# Fitting a nanobody to a CheW-like domain

A lone tryptophan, set in a helix near the end of the chain, is the most distinctive residue of this binding site. Around it lie tyrosines and aliphatic side chains on beta strands, and a loop containing glycine and proline. The target is a CheW-like domain-containing protein from a Candidatus Parcubacteria bacterium, and the binder is a nanobody of 118 residues.

Target sequence: MPIKVYKFILFHLADELWAMPLLPASQFIACEAITLIPGAPKNVLGLVYHGGKIISLLDTSGILSVRAKRANSRTCLVFDYQGDYYGLEVDSGNNTVKSKKIFTDRKKKNFNKYIKINKNKVYILDIETLWQQVKIYD

Starting nanobody: QVQLVESGGGLVRPGGSLRLSCAASGSISNIVARGWYRQAPGKQRELVARIFGRFMIRYADSVKGRFTISRDNAKNAVYLQMNSLKPEDTAVYYCNAVQFTKKPEEYWGQGTQVTVSS

Predicted complex (target, then binder):
Amino acid sequence: MPIKVYKFILFHLADELWAMPLLPASQFIACEAITLIPGAPKNVLGLVYHGGKIISLLDTSGILSVRAKRANSRTCLVFDYQGDYYGLEVDSGNNTVKSKKIFTDRKKKNFNKYIKINKNKVYILDIETLWQQVKIYD
Amino acid sequence: QVQLVESGGGLVRPGGSLRLSCAASGSISNIVARGWYRQAPGKQRELVARIFGRFMIRYADSVKGRFTISRDNAKNAVYLQMNSLKPEDTAVYYCNAVQFTKKPEEYWGQGTQVTVSS
Repeated sequence: MPIKVYKFILFHLADELWAMPLLPASQFIACEAITLIPGAPKNVLGLVYHGGKIISLLDTSGILSVRAKRANSRTCLVFDYQGDYYGLEVDSGNNTVKSKKIFTDRKKKNFNKYIKINKNKVYILDIETLWQQVKIYD
Repeated sequence: QVQLVESGGGLVRPGGSLRLSCAASGSISNIVARGWYRQAPGKQRELVARIFGRFMIRYADSVKGRFTISRDNAKNAVYLQMNSLKPEDTAVYYCNAVQFTKKPEEYWGQGTQVTVSS
């Protein structure tokens, strides 16, 4: 039987390392020329036009309830989710990694899965949990 | 360039249900938001439900728990399931879409009448 191997792309946010499941078209870009959309959801910073695609840029630090460092340049993790392009504003990009095991931190309600890298917990930004946080907004 | 056509309106008794549909045609690429608005006689048009992208949804407080917006990308359609209808829901319901090419542009359907009456 094949051994299941999970792939993640890593990023830095709020002095922490995070993992996201590796999705189609995942890449880091410099975020420039953000267009504001009146009436857009609170968790959407705006739209970015990049490589012929319209990217909905998400407020990652707001969604995760963490304080992001403000750098001179903006880094965005772009990915394709179910046919639409999204971007997460992050502090910086990092490597892709593979992991054979995903752990659960039962003390946390949201974003409670993690992988281990050099014995350190690296929490997973689970896409389904992300969308539960932003799906209905005021 | 975007044409929106509503259907599914009608007369229904209080407590009943209706499902509205909105088909989009024409130059429909880069639609970033779709929604339903309503206007009762003598009142301003108000938001009922709006979906941004594929997943991000906003409802008016007066319809939360009773109405559900959804979309079908293959059919270029948006739906409004309206349950537990009340006389206060009586209005013309309009489909809306926001398209982003260089700037946001709004498009509206012609509306469909919903009447909730005993």

All structures and outcomes here come from computational prediction, and none has been tested by experiment. Residues are numbered sequentially along each chain, not by an antibody scheme. Each mutant is made from the best design so far and compared with it.

## 1. R58I

Arg58, in the binder's CDR2, rests against target Tyr137. With isoleucine there, predicted affinity falls, and the starting design stays. The model cannot place the mutant with confidence. A short, branched side chain may lack the reach or polar tip this position needs.

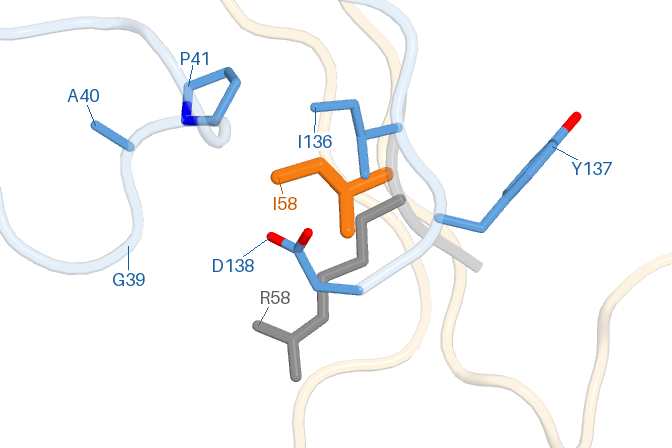
R58I near target Pro41, Tyr137 and Asp138, with the old side chain gray, the new one orange and target residues blue. Throughout, dashed lines are the polar contacts of just the one model drawn; the text counts only contacts that most of the models share.

## 2. F100L

In CDR3, binder Phe100 lies against target Thr35, Leu47 and Ile54. The leucine mutant underperforms in silico and is dropped. It has no reliable pose, but in this design the broad ring may cover the largely nonpolar patch better than leucine can.

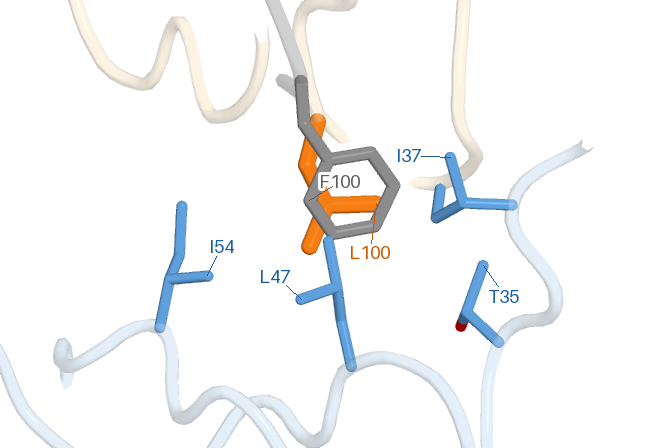
F100L beside target Thr35, Leu47 and Ile54.

## 3. P104R

Pro104, also in CDR3, contacts target Ile37. The calculation disfavors arginine, so proline remains. No dependable binding mode emerges. Plausibly the mutation loosens the loop while bringing a charge up to a hydrophobic side chain.

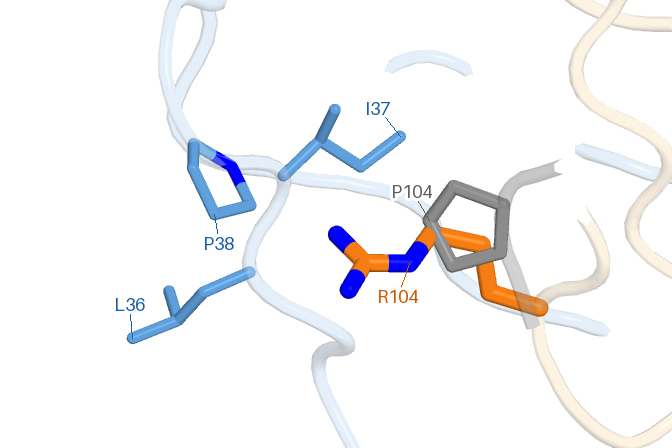
P104R near target Leu36, Ile37 and Pro38.

## 4. R58N

Asparagine now replaces binder Arg58, the neighbor of target Tyr137. This mutant comes out behind in the prediction and is set aside, its placement uncertain. Since neither a short polar nor a short nonpolar residue serves, arginine's length or charged tip probably matters.

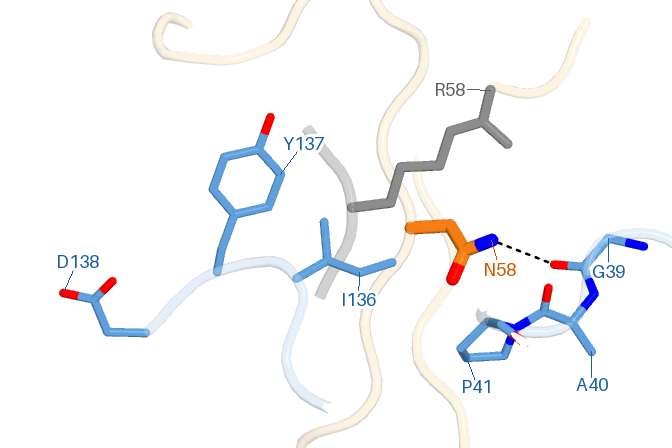
R58N near target Pro41, Tyr137 and Asp138.

## 5. M56Y

Met56 of CDR2 sits among target Pro41, Val44, Val134 and Tyr137. Tyrosine is expected to reduce affinity and is not kept. The model finds no convincing pose, perhaps because a rigid ring with a hydroxyl fits this nonpolar hollow poorly.

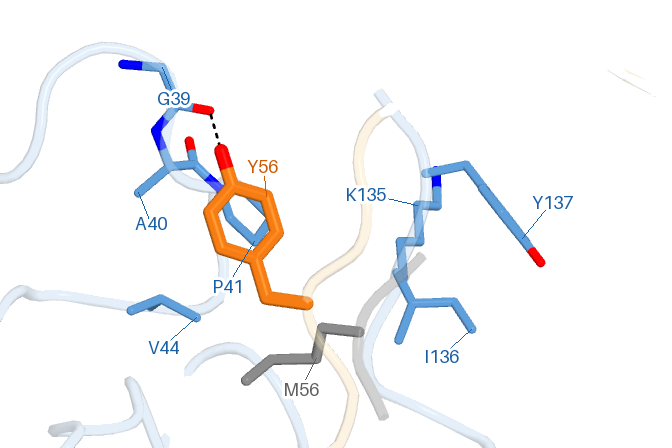
M56Y among target Pro41, Val44 and Tyr137.

## 6. F55Q

Binder Phe55, in CDR2, leans on target Tyr81 and the helical tryptophan, Trp131. Predicted affinity rises with glutamine, and the mutant becomes the best design so far.

Gln55 still touches Trp131 and adds a hydrogen bond to target Gln82. Elsewhere, binder Arg50 gains a hydrogen bond to the backbone of target Gly39, while binder Ile57 loses its backbone bond to Lys135 and binder Lys64 its salt bridge to Asp138. Glutamine probably suits this aromatic edge because it can both lie against a ring and engage a polar neighbor.

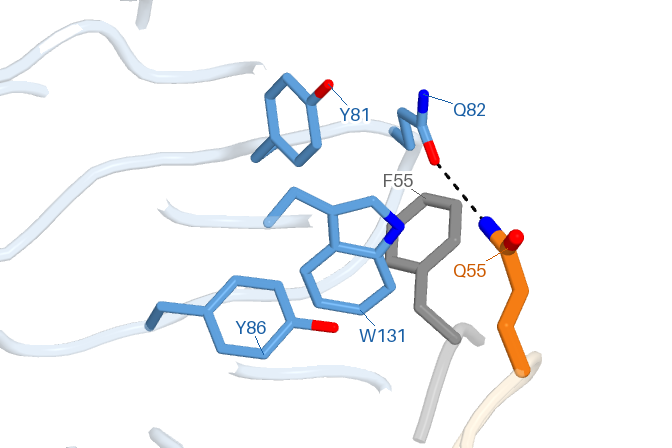
F55Q with target Tyr81, Gln82 and Trp131.

## 7. G53T

Gly53 of CDR2 only grazes target Asp84. The threonine mutant is favored by the calculation and is carried forward.

Thr53 contacts Asp84 and target Tyr86, forming a hydrogen bond with the latter. The nanobody also shifts: its Gln55 meets target Tyr81 and Tyr86, and its Arg50 loses hydrogen bonds to the target backbone at Pro38 and Gly39. A small hydroxyl-bearing side chain seems to use space that glycine leaves empty.

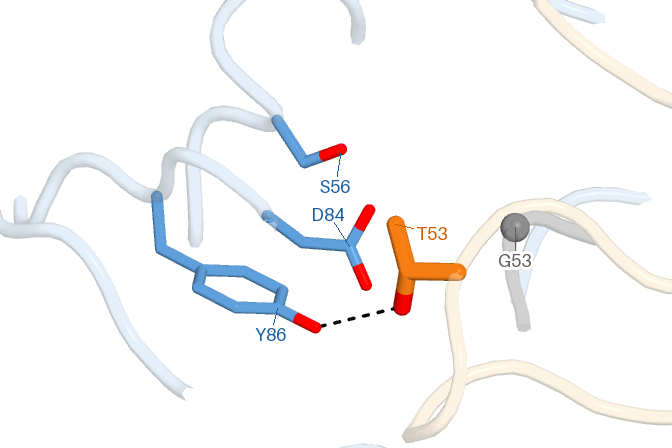
G53T with target Ser56, Asp84 and Tyr86.

## 8. M56N

Binder Met56, now touching target Pro41, Val44 and Val134, is changed to asparagine. Predicted affinity falls sharply, and methionine stays. The mutant cannot be docked reliably. A short amide would likely underfill the hollow and give up water without finding hydrogen-bond partners.

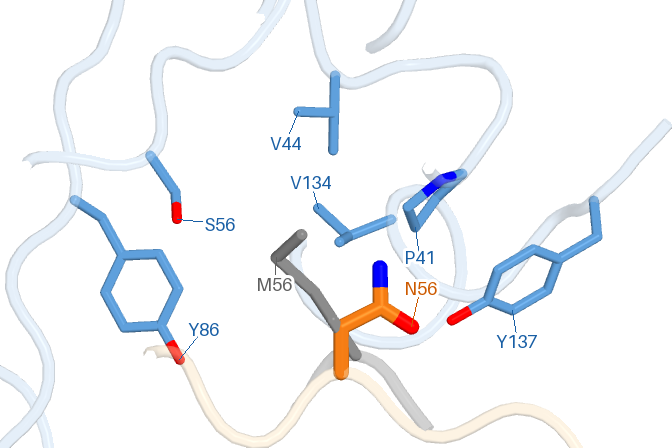
M56N, laid onto the earlier design's pose, near target Pro41, Val44 and Val134.

## 9. M56R + I57L

Two CDR2 residues change together: Met56, against target Pro41, Val44 and Val134, and Ile57, whose backbone hydrogen-bonds to target Tyr137. The pair comes out far behind in the prediction and is discarded. No trustworthy pose results. Placing a charge in the nonpolar hollow is the likelier cause, though the two effects cannot be separated.

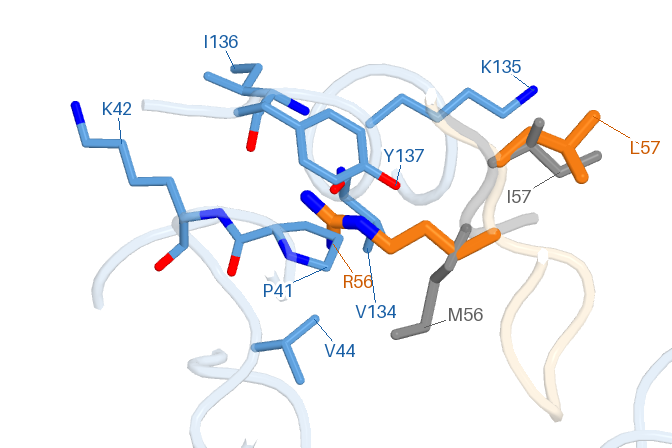
M56R + I57L, laid onto the earlier design's pose, near target Pro41, Val44 and Tyr137.

## 10. F52L + K102D

Phe52 of CDR2 covers target Ile37, Gly39 and Ala40, whereas Lys102 of CDR3 has no lasting contact with the target. The double mutant outperforms its parent in silico, and both mutations are retained.

Leu52 only brushes Ile37 and Ala40, and Asp102 also lacks a steady partner. However, binder Arg50 regains its bond to the Pro38 backbone, binder Met56 reaches Tyr86, and binder Phe100 meets Ile54. A smaller residue at 52 may let its neighbors settle, but the charge reversal could also contribute, so neither mutation can claim the gain.

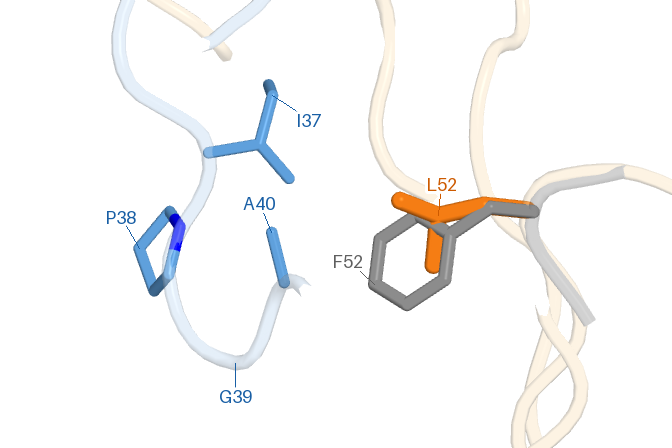
F52L beside target Ile37, Gly39 and Ala40.

## 11. L52R

Binder Leu52, in light contact with target Ile37 and Ala40, becomes arginine. The calculation disfavors the change, leaving leucine in place. Arg52 merely skims Ile37. The binder loses the Arg50 bond to Pro38 and the Phe100 contacts with target Tyr49 and Ile54, suggesting that a long, charged residue here unsettles the surrounding interface.

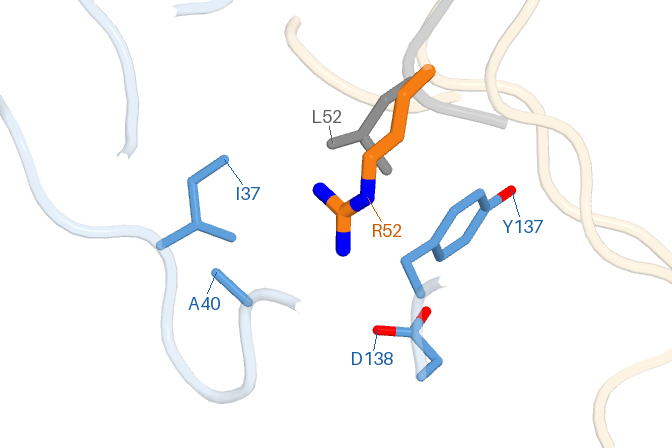
L52R near target Ile37, Ala40 and Tyr137.

## 12. R58K

Binder Arg58 still rests on target Tyr137, and lysine preserves its charge. The mutation is expected to reduce affinity and is not adopted. Lys58 touches the same tyrosine, so the contacts do not explain the loss. Taken with the isoleucine and asparagine results, it points to arginine's flat, hydrogen-bonding guanidinium group.

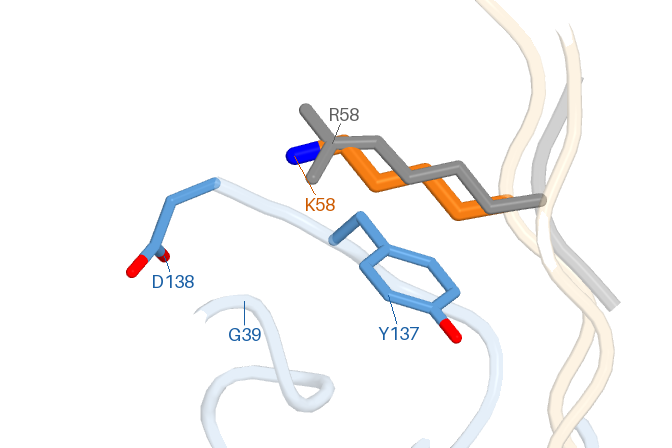
R58K near target Gly39, Tyr137 and Asp138.

## 13. M56L

Binder Met56 now contacts target Pro41, Val44, Ser56, Tyr86 and Val134. With leucine, the design comes out ahead in the prediction and becomes the best design so far.

Leu56 nestles against target Val44, Leu58 and Tyr86. Binder Arg58 leaves Tyr137 and hydrogen-bonds to the backbone of target Ala40, while binder Arg54 loses a backbone hydrogen bond with Asp84. Set beside tyrosine, asparagine and arginine, leucine suggests that the hollow prefers a medium-sized aliphatic residue. It is also less flexible than methionine, which may lower the cost of holding it in place.

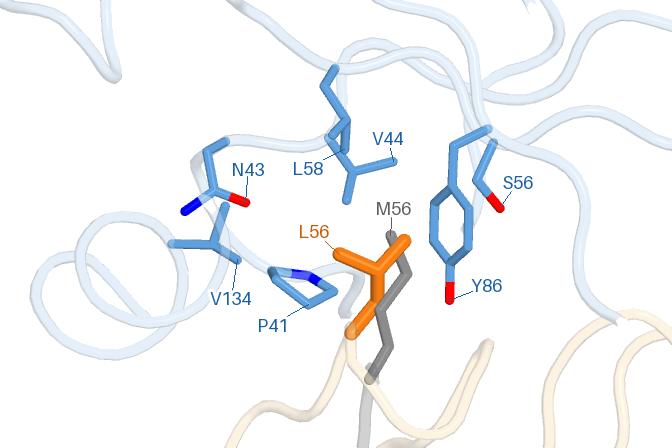
M56L among target Val44, Leu58 and Tyr86.

## 14. R54P

Arg54 of CDR2, which starts out in a salt bridge with target Asp84, by now only brushes Gln82, Asp84 and Tyr86. Proline is expected to enhance affinity and is carried forward.

Pro54 makes just a glancing contact with Asp84, and the binder's framework Leu47 newly meets target Gly39. These contacts hardly account for the gain. Proline may instead stiffen the turn between binder Thr53 and Gln55, at the expense of a side chain that is doing little.

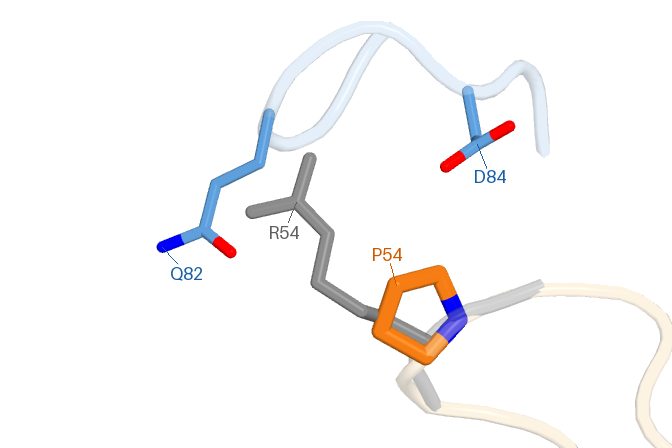
R54P near target Gln82 and Asp84.

## 15. F100L

This mutation returns in a new background, where binder Phe100 only skims target Thr35 and Tyr49. Predicted affinity is essentially unchanged, and phenylalanine stays. Leu100 lightly touches target Thr35 and Leu47, and binder Asn30 loses contact with Ile54. The contrast with mutant 2 suggests that the ring matters only while it is closely engaged.

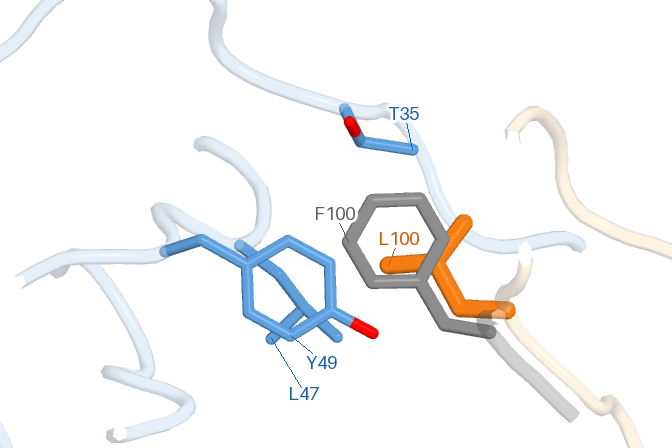
F100L beside target Thr35, Leu47 and Tyr49.

## 16. L52F + R58K

Binder Leu52 lightly touches target Ile37, Ala40, Pro41, Val44, Leu47 and Ser56. Binder Arg58 bonds to the Ala40 backbone and lies against Pro41. The double mutant underperforms in silico and is not kept.

Phe52 makes firmer contact with Ile37, Ala40 and Pro41, but Lys58 loses the hydrogen bond and only grazes target Gly39, Ala40 and Asp138. Binder Leu47 and Glu106 also lose their contacts with that target loop. Lysine is a plausible cause, given mutant 12, although the ring may share responsibility.

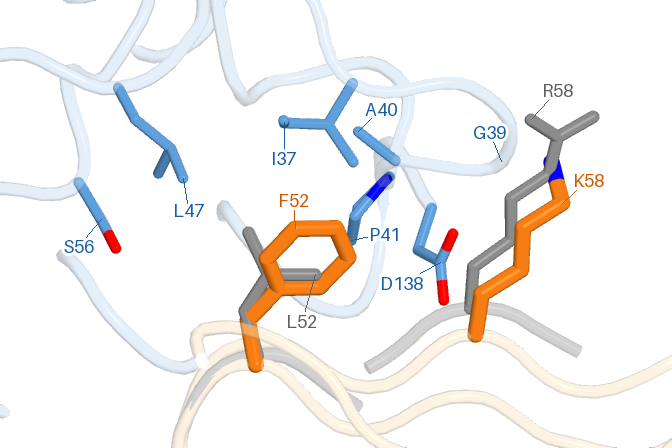
L52F + R58K near target Ile37, Ala40, Pro41 and Asp138.

## The resulting design

The best design overall is mutant 14, carrying F52L + G53T + R54P + F55Q + M56L + K102D. It comes out far ahead of the starting nanobody in the prediction, and its interface is modelled with confidence.

Final sequence: QVQLVESGGGLVRPGGSLRLSCAASGSISNIVARGWYRQAPGKQRELVARILTPQLIRYADSVKGRFTISRDNAKNAVYLQMNSLKPEDTAVYYCNAVQFTDKPEEYWGQGTQVTVSS

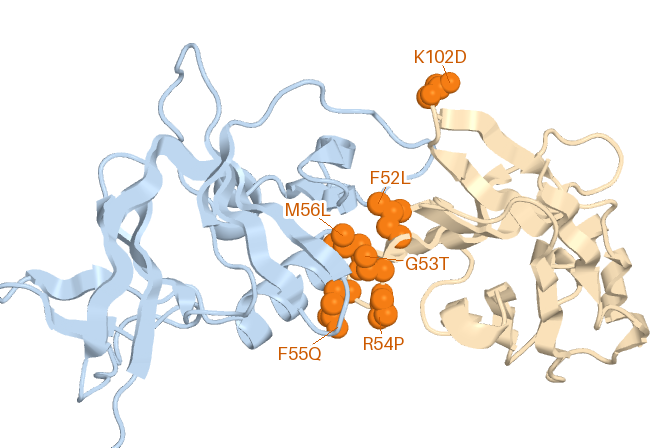
The final complex, with the target pale blue, the binder pale orange and side chains that differ from the start as orange spheres.

## What this target wants from a binder

The predictions favor an interface centered on CDR2. Binder position 56 wants a medium-sized aliphatic side chain, best leucine among those tried, against target Val44, Leu58 and Tyr86. A small polar threonine at 53 hydrogen-bonds to Tyr86, and glutamine at 55 lies against Tyr81, Tyr86 and Trp131. Between them, proline is preferred at 54.

The target loop from Pro38 to Pro41 offers backbone hydrogen bonds, taken up by binder Arg50 and Arg58. In supporting roles, binder Asn30 and Val32 cover target Ile54, Pro104 meets target Thr35, and framework Arg71 forms a salt bridge with target Asp84. Leucine at 52 and aspartate at 102 are supported only as a pair, and the ring at 100 appears dispensable in the final design.

The predictions argue against tyrosine, asparagine and probably arginine at 56, against arginine at 52 or 104, and against replacing Arg58, even with lysine.